# A helical minibinder on a CheW-like domain

The surface this binder covers is a largely nonpolar patch made of a proline-rich loop, some neighbouring strands and a stretch near the end of the chain. It belongs to a CheW-like domain-containing protein from Desulfobulbus oralis, and the binder is a 69-residue protein with three helices.

The target sequence: MRGRFFLLPLETGHQDGEDWSCLFTLTQVVEVVGRSTKVYPVPFSPACLPGYILRWDTVIPVVDVERLCGWVKASNVRMRQMLVIRTGQSAAAGGEFARLAIACTGNVSTFTLGEREAGLPVEALEAPEGFDGHGLARGFFRVHGRRVVLMDFDALAQGLVHIPAGQRMRGGSPPVRGVSAE

The starting binder: MKNKSVKEILKEILELLKELKELIKNGKDDEAYIFMAYAKFFHLLQQLIKEHPEDSKEVEKEFEEFLKE

Here is the predicted structure of the unmutated complex.
């Protein structure tokens, strides 16, 4: 298939030497923003939710995919960029959370599949070791020599807006430790 | 018909944060409840920013002071 794609490099924290990226289509991407954009902290947030940004009058939650997927990063790796994406084709159900900012410790890159590359096979791959996407991973592929994971950020965004009340799930997870960063 | 004031919305946010702080302090919540609470937090925050854009610095100040507790 022809098209332009964005790659968000993932920091696995493992020494296996495998490079993975989250793959996004051009239509999913709103913009790439740099680290000069202030990330506002959220009290007591989990590590996978470092905060939010303001773009005009829109609040956009920031999501750390590596931490969400159970990958331990080198401590204190700083965010370099954020990839702002659209979630869902209809924002009506999610309302104000039609967008997410995906944290990136490296640089977001792009690649284009032209007519020559469109004939190359896409290989399905096994999930990388230690990956726990909580059911959000749609698949793992090799696309034009690149290892990519296709994540369902629409499902994630719905969880931020329409997640069931805690009454259906017993407490047992450790609390988020945002307070310790005072 | 009538928009809530900055103080009314901020009070709702701070009450939500107090509940979160107590649940986390007591170890009684799980990931599902935490995400639900943050969804409500972001809805209230979005309402505050959209309806009272001139007060965004006051909101930031209040959150920073709350985090120091």
């Amino acid at each position: 298939m022809r098209g332009r794609f964005f790659l968000l490099p993932l920091e696995t924290g493992h020494q296996d030497g495998e490079d993975w990226s989250c793959l996004f289509t051009l239509t999913q991407v709103v913009e790439v923003v740099g680290r000069s954009t202030k990330v506002y902290p959220v009290p007591f947030s989990p590590a996978c939710l470092p905060g939010y940004i303001l773009r005009w009058d829109t609040v956009i939650p920031v999501v750390d995919v590596e931490r969400l997927c159970g990958w331990v990063k080198a401590s204190n790796v700083r965010m370099r960029q954020m990839l702002v994406i659209r979630t869902g084709q209809s924002a009506a159900a999610g309302g104000e959370f039609a967008r997410l900012a995906i944290a990136c410790t490296g640089n977001v890159s792009t690649f284009t599949l032209g007519e020559r590359e469109a004939g190359l096979p896409v290989e399905a791959l096994e999930a990388p070791e230690g990956f726990d996407g909580h059911g959000l991973a749609r698949g793992f592929f090799r696309v034009h020599g690149r290892r990519v994971v296709l994540m369902d950020f629409d499902a994630l965004a719905q969880g931020l807006v329409h997640i069931p009340a805690g009454q259906r799930m017993r407490g047992g997870s450790p609390p988020v430790r945002g307070v310790s960063a005072e | 018909m009538k928009n809530k004031s900055v103080k009314e919305i901020l009070k709702e946010i701070l009450e939500l944060l107090k509940e979160l702080k107590e649940l986390i302090k007591n170890g009684k919540d799980d990931e599902a409840y935490i995400f639900m609470a943050y969804a409500k937090f972001f809805h209230l925050l979005q309402q505050l920013i959209k309806e009272h854009p001139e007060d965004s610095k006051e909101v930031e100040k209040e959150f920073e002071e709350f985090l120091k507790e």

All structures and outcomes here are computational predictions, and no effect on binding has been measured in an experiment. Each design makes one or two changes to the incumbent, the best binder so far, and is ranked against it.

## The edges of the interface

What do p.Leu20Ala and p.Lys68Arg do together? The binder's Leu20 only grazes target Phe44, and Lys68 has no lasting contact. The design ranks about the same, so the incumbent stays. The binder shifts, and neither new residue engages the target, suggesting there is little here to lose.

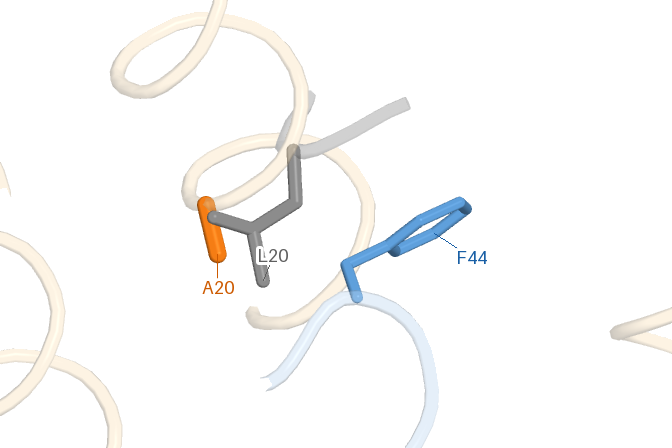
The binder's p.Leu20Ala beside target Phe44, with the old side chain gray, the new one orange and target residues blue. Here and below, any dashes link polar atoms that lie close in one sampled model; the text goes by what most predictions agree on, which may be fewer bonds.

How does p.Phe35Trp fare on the second helix, where Phe35 rests against target Leu160 and Ile163? It ranks better and becomes the incumbent. Trp35 keeps target Ile163 and trades Leu160 for Leu49 and Leu156. The broader indole ring probably spans this hydrophobic patch more fully.

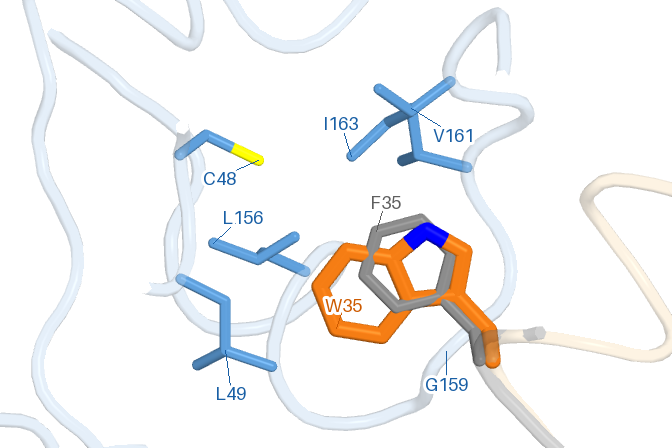
The p.Phe35Trp change near target Leu49, Leu156 and Ile163, with the old binder laid onto the new pose.

What about two changes that preserve charge, p.Lys21Arg and p.Glu31Asp? Lys21 lies against target Phe44, while Glu31 has no stable partner. The ranking is about level, and neither is kept. Arg21 still meets Phe44, and Asp31 merely brushes target Ile163, Pro164 and Ala165, so the chemistry hardly differs.

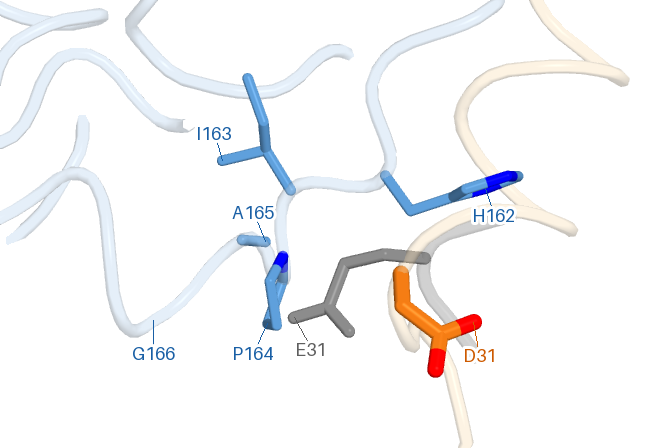
The p.Glu31Asp change beside target Ile163, Pro164 and Ala165.

What happens when p.Ala39Gly removes a methyl group that sits against target Phe97? The design ranks about the same and is set aside. Gly39 only skims target Phe97 and Leu160, the binder moves, and its Lys50 loses touch with target Asp57. The methyl seems to contribute little.

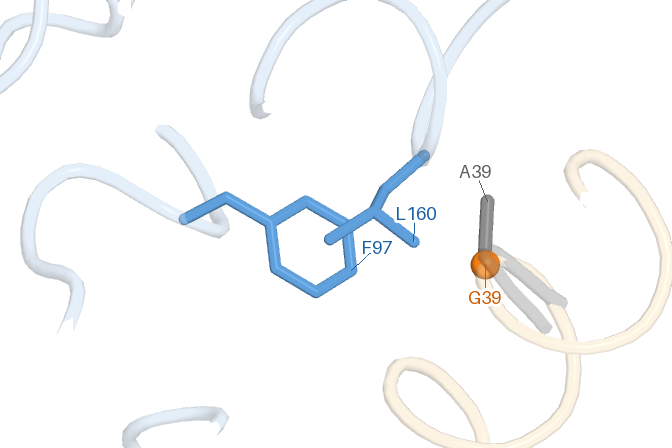
The p.Ala39Gly change near target Phe97 and Leu160, with the old binder laid onto the new pose.

How does the binder take p.Glu31Ile and p.Lys50Asn? Glu31 has no steady contact, and Lys50 leans on target Asp57. The result is roughly a tie, which leaves the incumbent in place. In a shifted pose, Ile31 meets target Cys48 and His134, and the binder's Trp35 gains target Val63 and a hydrogen bond to the Leu156 backbone. However, Asn50 hardly reaches Asp57, and the binder's Ile49 leaves target Leu54. Gains and losses may cancel.

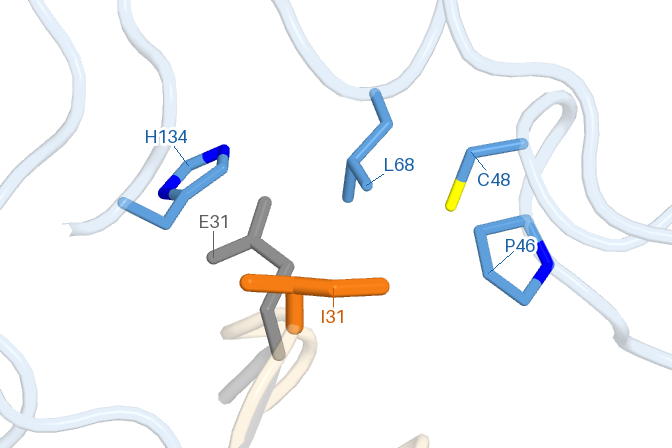
The p.Glu31Ile change near target Cys48 and His134, with the old binder laid onto the new pose.

What comes of pairing p.Lys21Arg with p.Leu67Glu? The old residues touch target Phe44 and Pro43, respectively. This design ranks better, and both changes carry forward. The new residues keep those partners, while the binder's Trp35 picks up target Phe97 and its Phe63 picks up Pro43. Glutamate may suit this edge by offering carbons for packing and a charged tip for water. Arg21 brought no gain in its earlier pairing, which points toward Glu67 without isolating it.

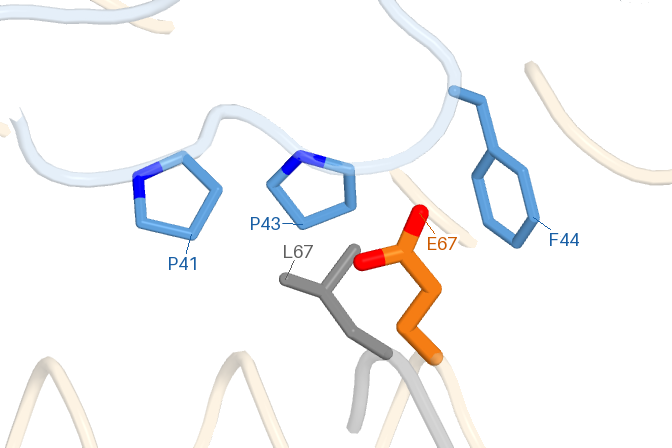
The p.Leu67Glu change beside target Pro41, Pro43 and Phe44.

## The aromatic center and its neighbours

What if p.Arg21Asn and p.Phe63Tyr alter the residues lying on target Phe44 and Pro43, respectively? The design ranks far worse and is dropped. The model cannot place the binder reliably. Asparagine may be too short to cover Phe44, or the tyrosine hydroxyl may fit poorly by Pro43, and this pair cannot separate the two ideas.

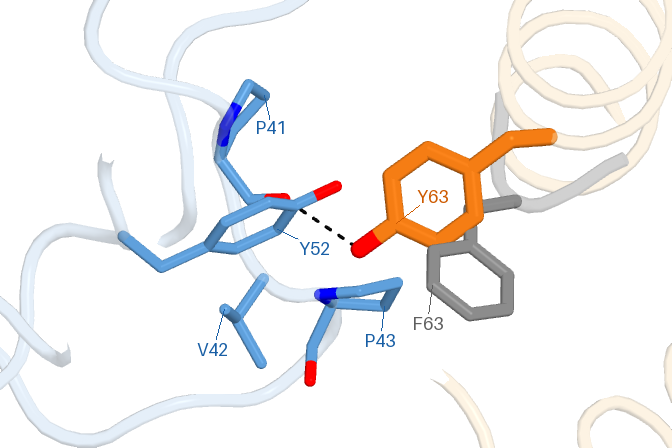
The p.Phe63Tyr change near target Pro41, Val42, Pro43 and Tyr52.

Where do p.Leu45Tyr and p.Ser56Val lead? Leu45 sits against target Tyr52 and Val59, and Ser56 grazes target Leu54. The pair ranks worse, so the incumbent holds. Tyr45 keeps both partners and adds a hydrogen bond to Tyr52, but Val56 makes no lasting contact. The binder also loses the salt bridge from its Glu60 to target Lys38, and Phe63 comes off target Pro43. Extra bulk at either position may nudge the third helix away.

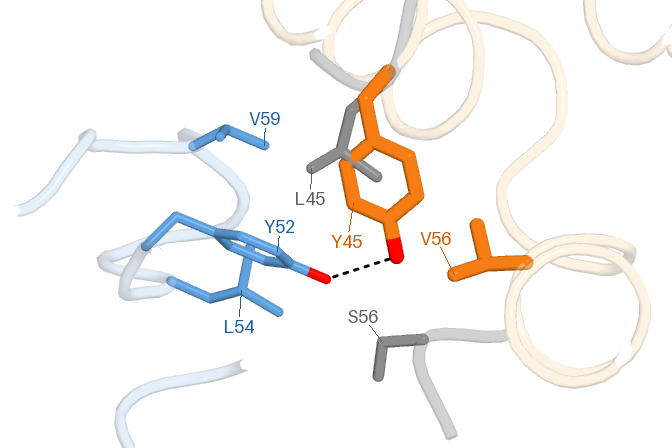
The p.Leu45Tyr and p.Ser56Val changes near target Tyr52, Leu54 and Val59.

What is the effect of p.Tyr38Asp with p.Ile49Gly? Tyr38 nestles among target Val42, Ser45, Pro46 and Leu49 and hydrogen-bonds to the backbone of target Pro43, Phe44 and Ser45. The binder's Ile49 covers target Leu54, Asp57 and Val59. The design ranks far worse and is discarded, with no dependable binding position. A charge in a nonpolar niche could be responsible, as could glycine, which removes packing and tends to weaken helices.

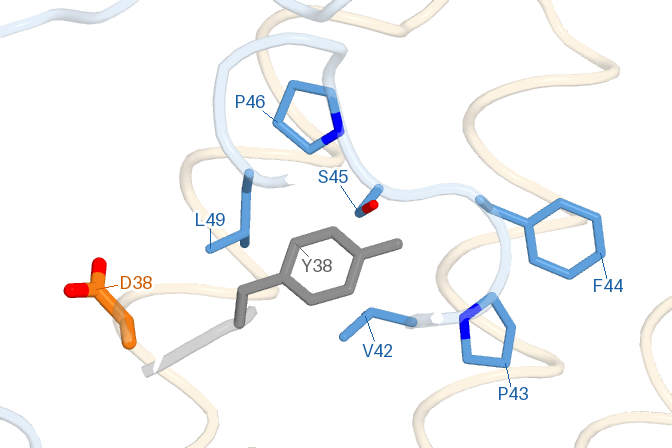
The p.Tyr38Asp change by the target loop from Val42 to Leu49, with the variant laid onto the earlier design's pose.

How does p.Phe41Trp play out, given that Phe41 touches target Val42? It ranks far worse and is not kept. With the binder's placement uncertain, there are no new contacts to read. The larger ring plausibly crowds the target loop or the binder's own core.

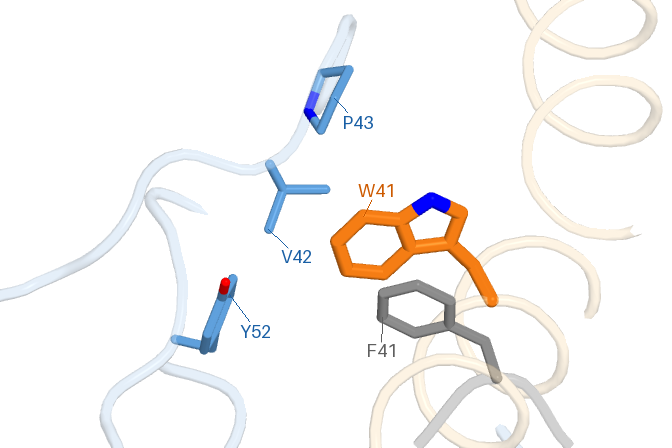
The p.Phe41Trp change near target Val42, Pro43 and Tyr52.

And p.Phe42Arg? The binder's Phe42 is surrounded by target Val42, Leu49, Tyr52, Val59, Pro61 and Phe97. This design also ranks far worse and is abandoned, with no convincing complex. The likely cause is the cost of taking a charged group out of water and burying it in a hydrophobic pocket.

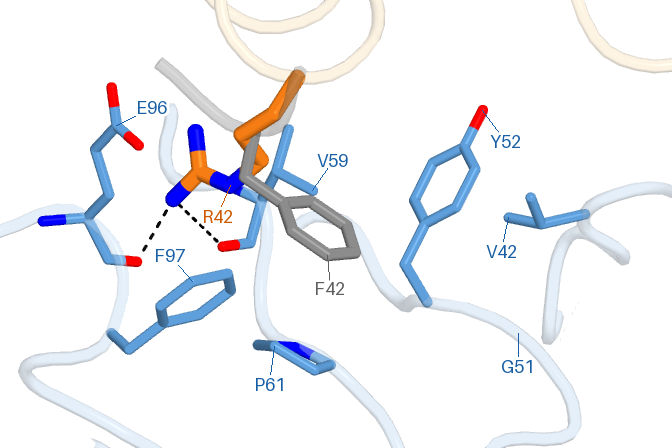
The p.Phe42Arg change among target Val42, Tyr52, Val59, Pro61 and Phe97.

What follows from p.Tyr38Phe and p.His43Ser? Tyr38 packs into the target loop and hydrogen-bonds to its backbone, while His43 touches and hydrogen-bonds to target Glu96. The design ranks worse, and the incumbent remains. Phe38 and Ser43 stay in contact with those regions, but their hydrogen bonds vanish. The binder shifts, and its Glu31 loses target His162, Ile163 and Pro164. The combined losses may explain the drop, though neither change can be blamed alone.

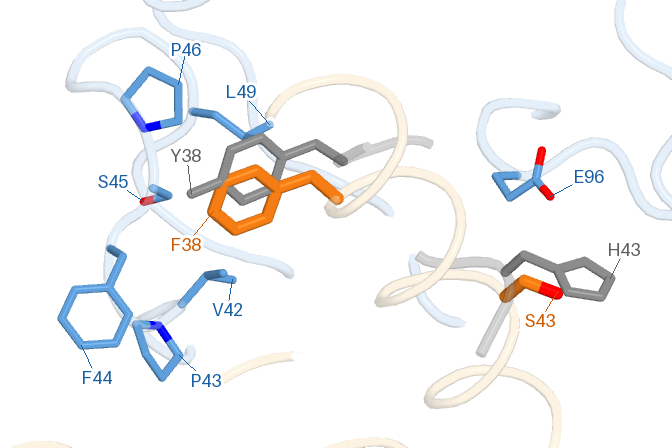
The p.Tyr38Phe and p.His43Ser changes with the target loop from Val42 to Leu49 and target Glu96.

## Along the target's strands

What does p.Ser56Ala do at a position that only brushes target Leu54? It ranks better and takes over as the incumbent. Ala56 touches Leu54 just as lightly, while the binder's Glu31 loses target His162 and Trp35 loses target Phe97. The contacts do not explain the gain. Alanine favors helices more than serine or valine does, so it may steady the third helix.

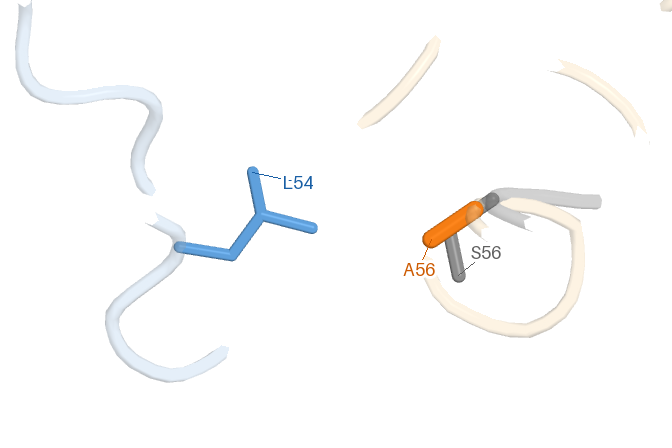
The p.Ser56Ala change beside target Leu54.

How do p.His43Ser and p.Ile49Leu work together? His43 rests on target Glu96, and Ile49 on target Leu54, Asp57 and Val59. The ranking hardly moves, and neither change is adopted. Ser43 only skims target Phe97, the binder's Leu49 keeps Leu54 and Val59, and its Ala56 gains target Tyr40. Both changes seem tolerable, although they could be offsetting each other.

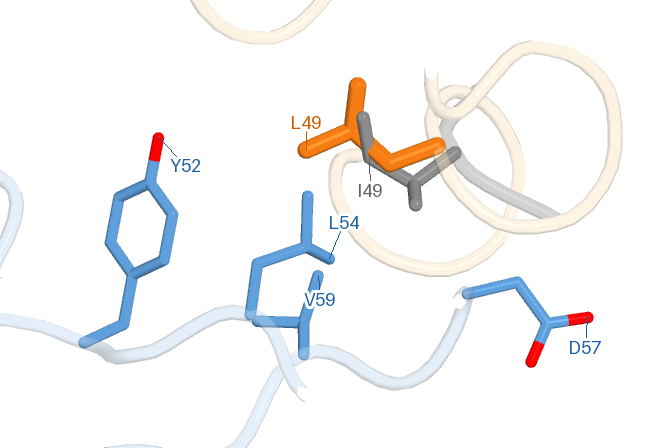
The p.Ile49Leu change near target Tyr52, Leu54, Asp57 and Val59.

What happens when p.Leu45Tyr accompanies p.Glu60Arg? Leu45 touches target Tyr52 and Val59, while Glu60 lies on target Tyr40 and forms a salt bridge with target Lys38. The design ranks far worse and is rejected. No trustworthy placement emerges. Arginine would put a positive charge opposite the lysine, a plausible source of repulsion, but Tyr45 has already appeared in a poorer design and may share the blame.

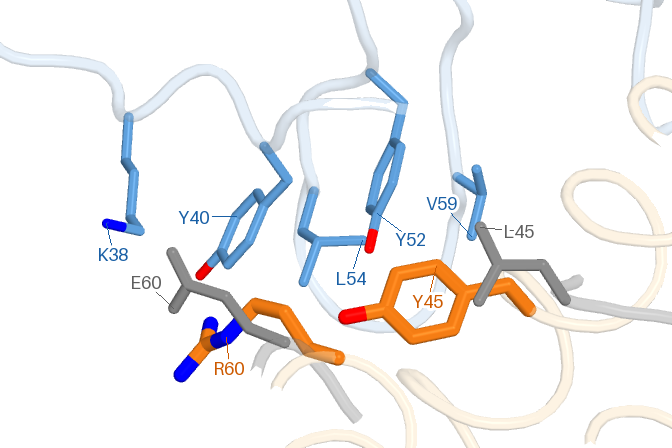
The p.Glu60Arg and p.Leu45Tyr changes near target Lys38, Tyr40, Tyr52 and Val59, with the variant laid onto the earlier design's pose.

How does p.Ile49Leu fare alongside p.Lys4Glu? Ile49 covers target Leu54, Asp57 and Val59, and Lys4 has no regular contact. This combination ranks better and is the new incumbent. The binder's Leu49 keeps Leu54 and Val59, and Glu4 still has no partner. As the pose adjusts, Trp35 regains target Phe97, Ala56 meets target Tyr40 and Glu60 reaches target Pro41. Leucine's helix preference and the altered surface charge may both help, but neither is tested alone.

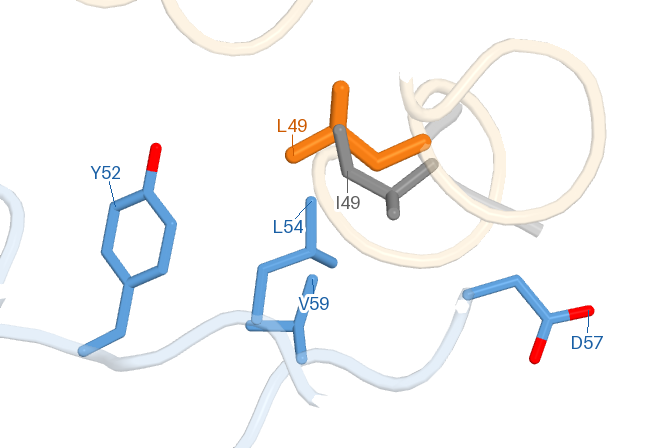
The p.Ile49Leu change with target Tyr52, Leu54, Asp57 and Val59.

## Beside the proline-rich loop

What difference does p.Ile24Leu make where Ile24 meets target Phe44? The design ranks about the same, and the isoleucine stays. Leu24 also lies against Phe44, though the binder's His43 loses target Glu96. Either aliphatic shape appears to suit this ring.

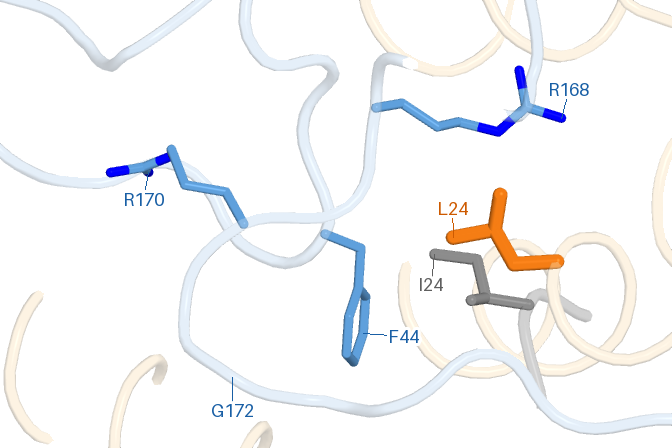
The p.Ile24Leu change near target Phe44, Arg168 and Arg170.

What does p.Tyr38Leu do, replacing the ring that packs into the target loop and hydrogen-bonds to its backbone? It ranks about level with the incumbent, which is retained. Leu38 touches only target Pro46, while the binder's Leu49 gains target Tyr52. The contacts do not explain why so large a loss costs so little. The tyrosine's hydrogen bonds are apparently dispensable here, so their absence is an incomplete explanation for the earlier Phe38 design.

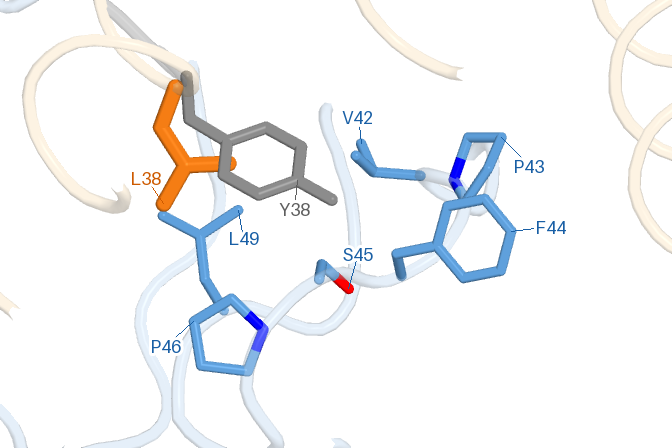
The p.Tyr38Leu change beside the target loop from Val42 to Leu49.

## The whole interface

The best design carries p.Lys4Glu, p.Lys21Arg, p.Phe35Trp, p.Ile49Leu, p.Ser56Ala and p.Leu67Glu. It ranks far better than the starting binder, and its interface is predicted with confidence.

Its sequence: MKNESVKEILKEILELLKELRELIKNGKDDEAYIWMAYAKFFHLLQQLLKEHPEDAKEVEKEFEEFEKE

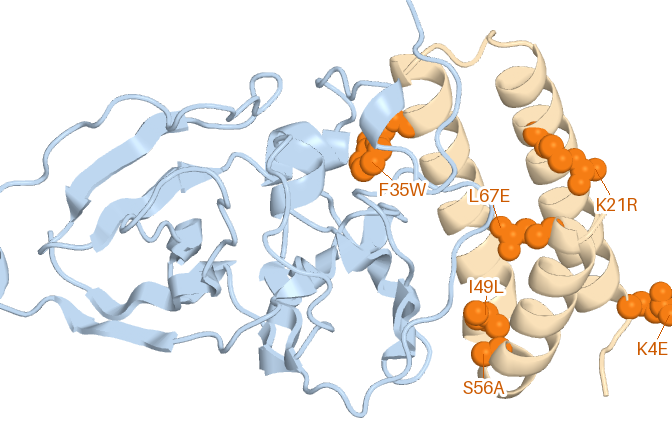
The final complex, with the target pale blue, the binder pale orange and side chains that differ from the start as orange spheres.

The predictions favor a hydrophobic second helix with carefully sized side chains. On the binder, that means phenylalanine at 42 in the pocket around target Tyr52, Val59 and Phe97, phenylalanine at 41 against target Val42, and tryptophan at 35 across target Phe97, Leu156 and Ile163. Leucines at binder positions 45 and 49 cover the strands, and 38 accepts tyrosine or leucine.

Around this center, the favored binder meets target Pro43 and Phe44 with Leu17, Arg21, Ile24, Phe63, Phe66 and Glu67, and keeps a small alanine at 56. Its polar contacts include Gln46 bonding to the backbone of target Asp57 and Val59, and salt bridges from Lys50 to target Asp57 and from Glu60 to target Lys38.

The clearest things to avoid, according to the models, are arginine at binder position 42 and tryptophan at 41. Tyrosine at 45 or 63, aspartate or phenylalanine at 38, glycine at 49, asparagine at 21, valine at 56 and arginine at 60 also warrant caution, although each appears only alongside another change.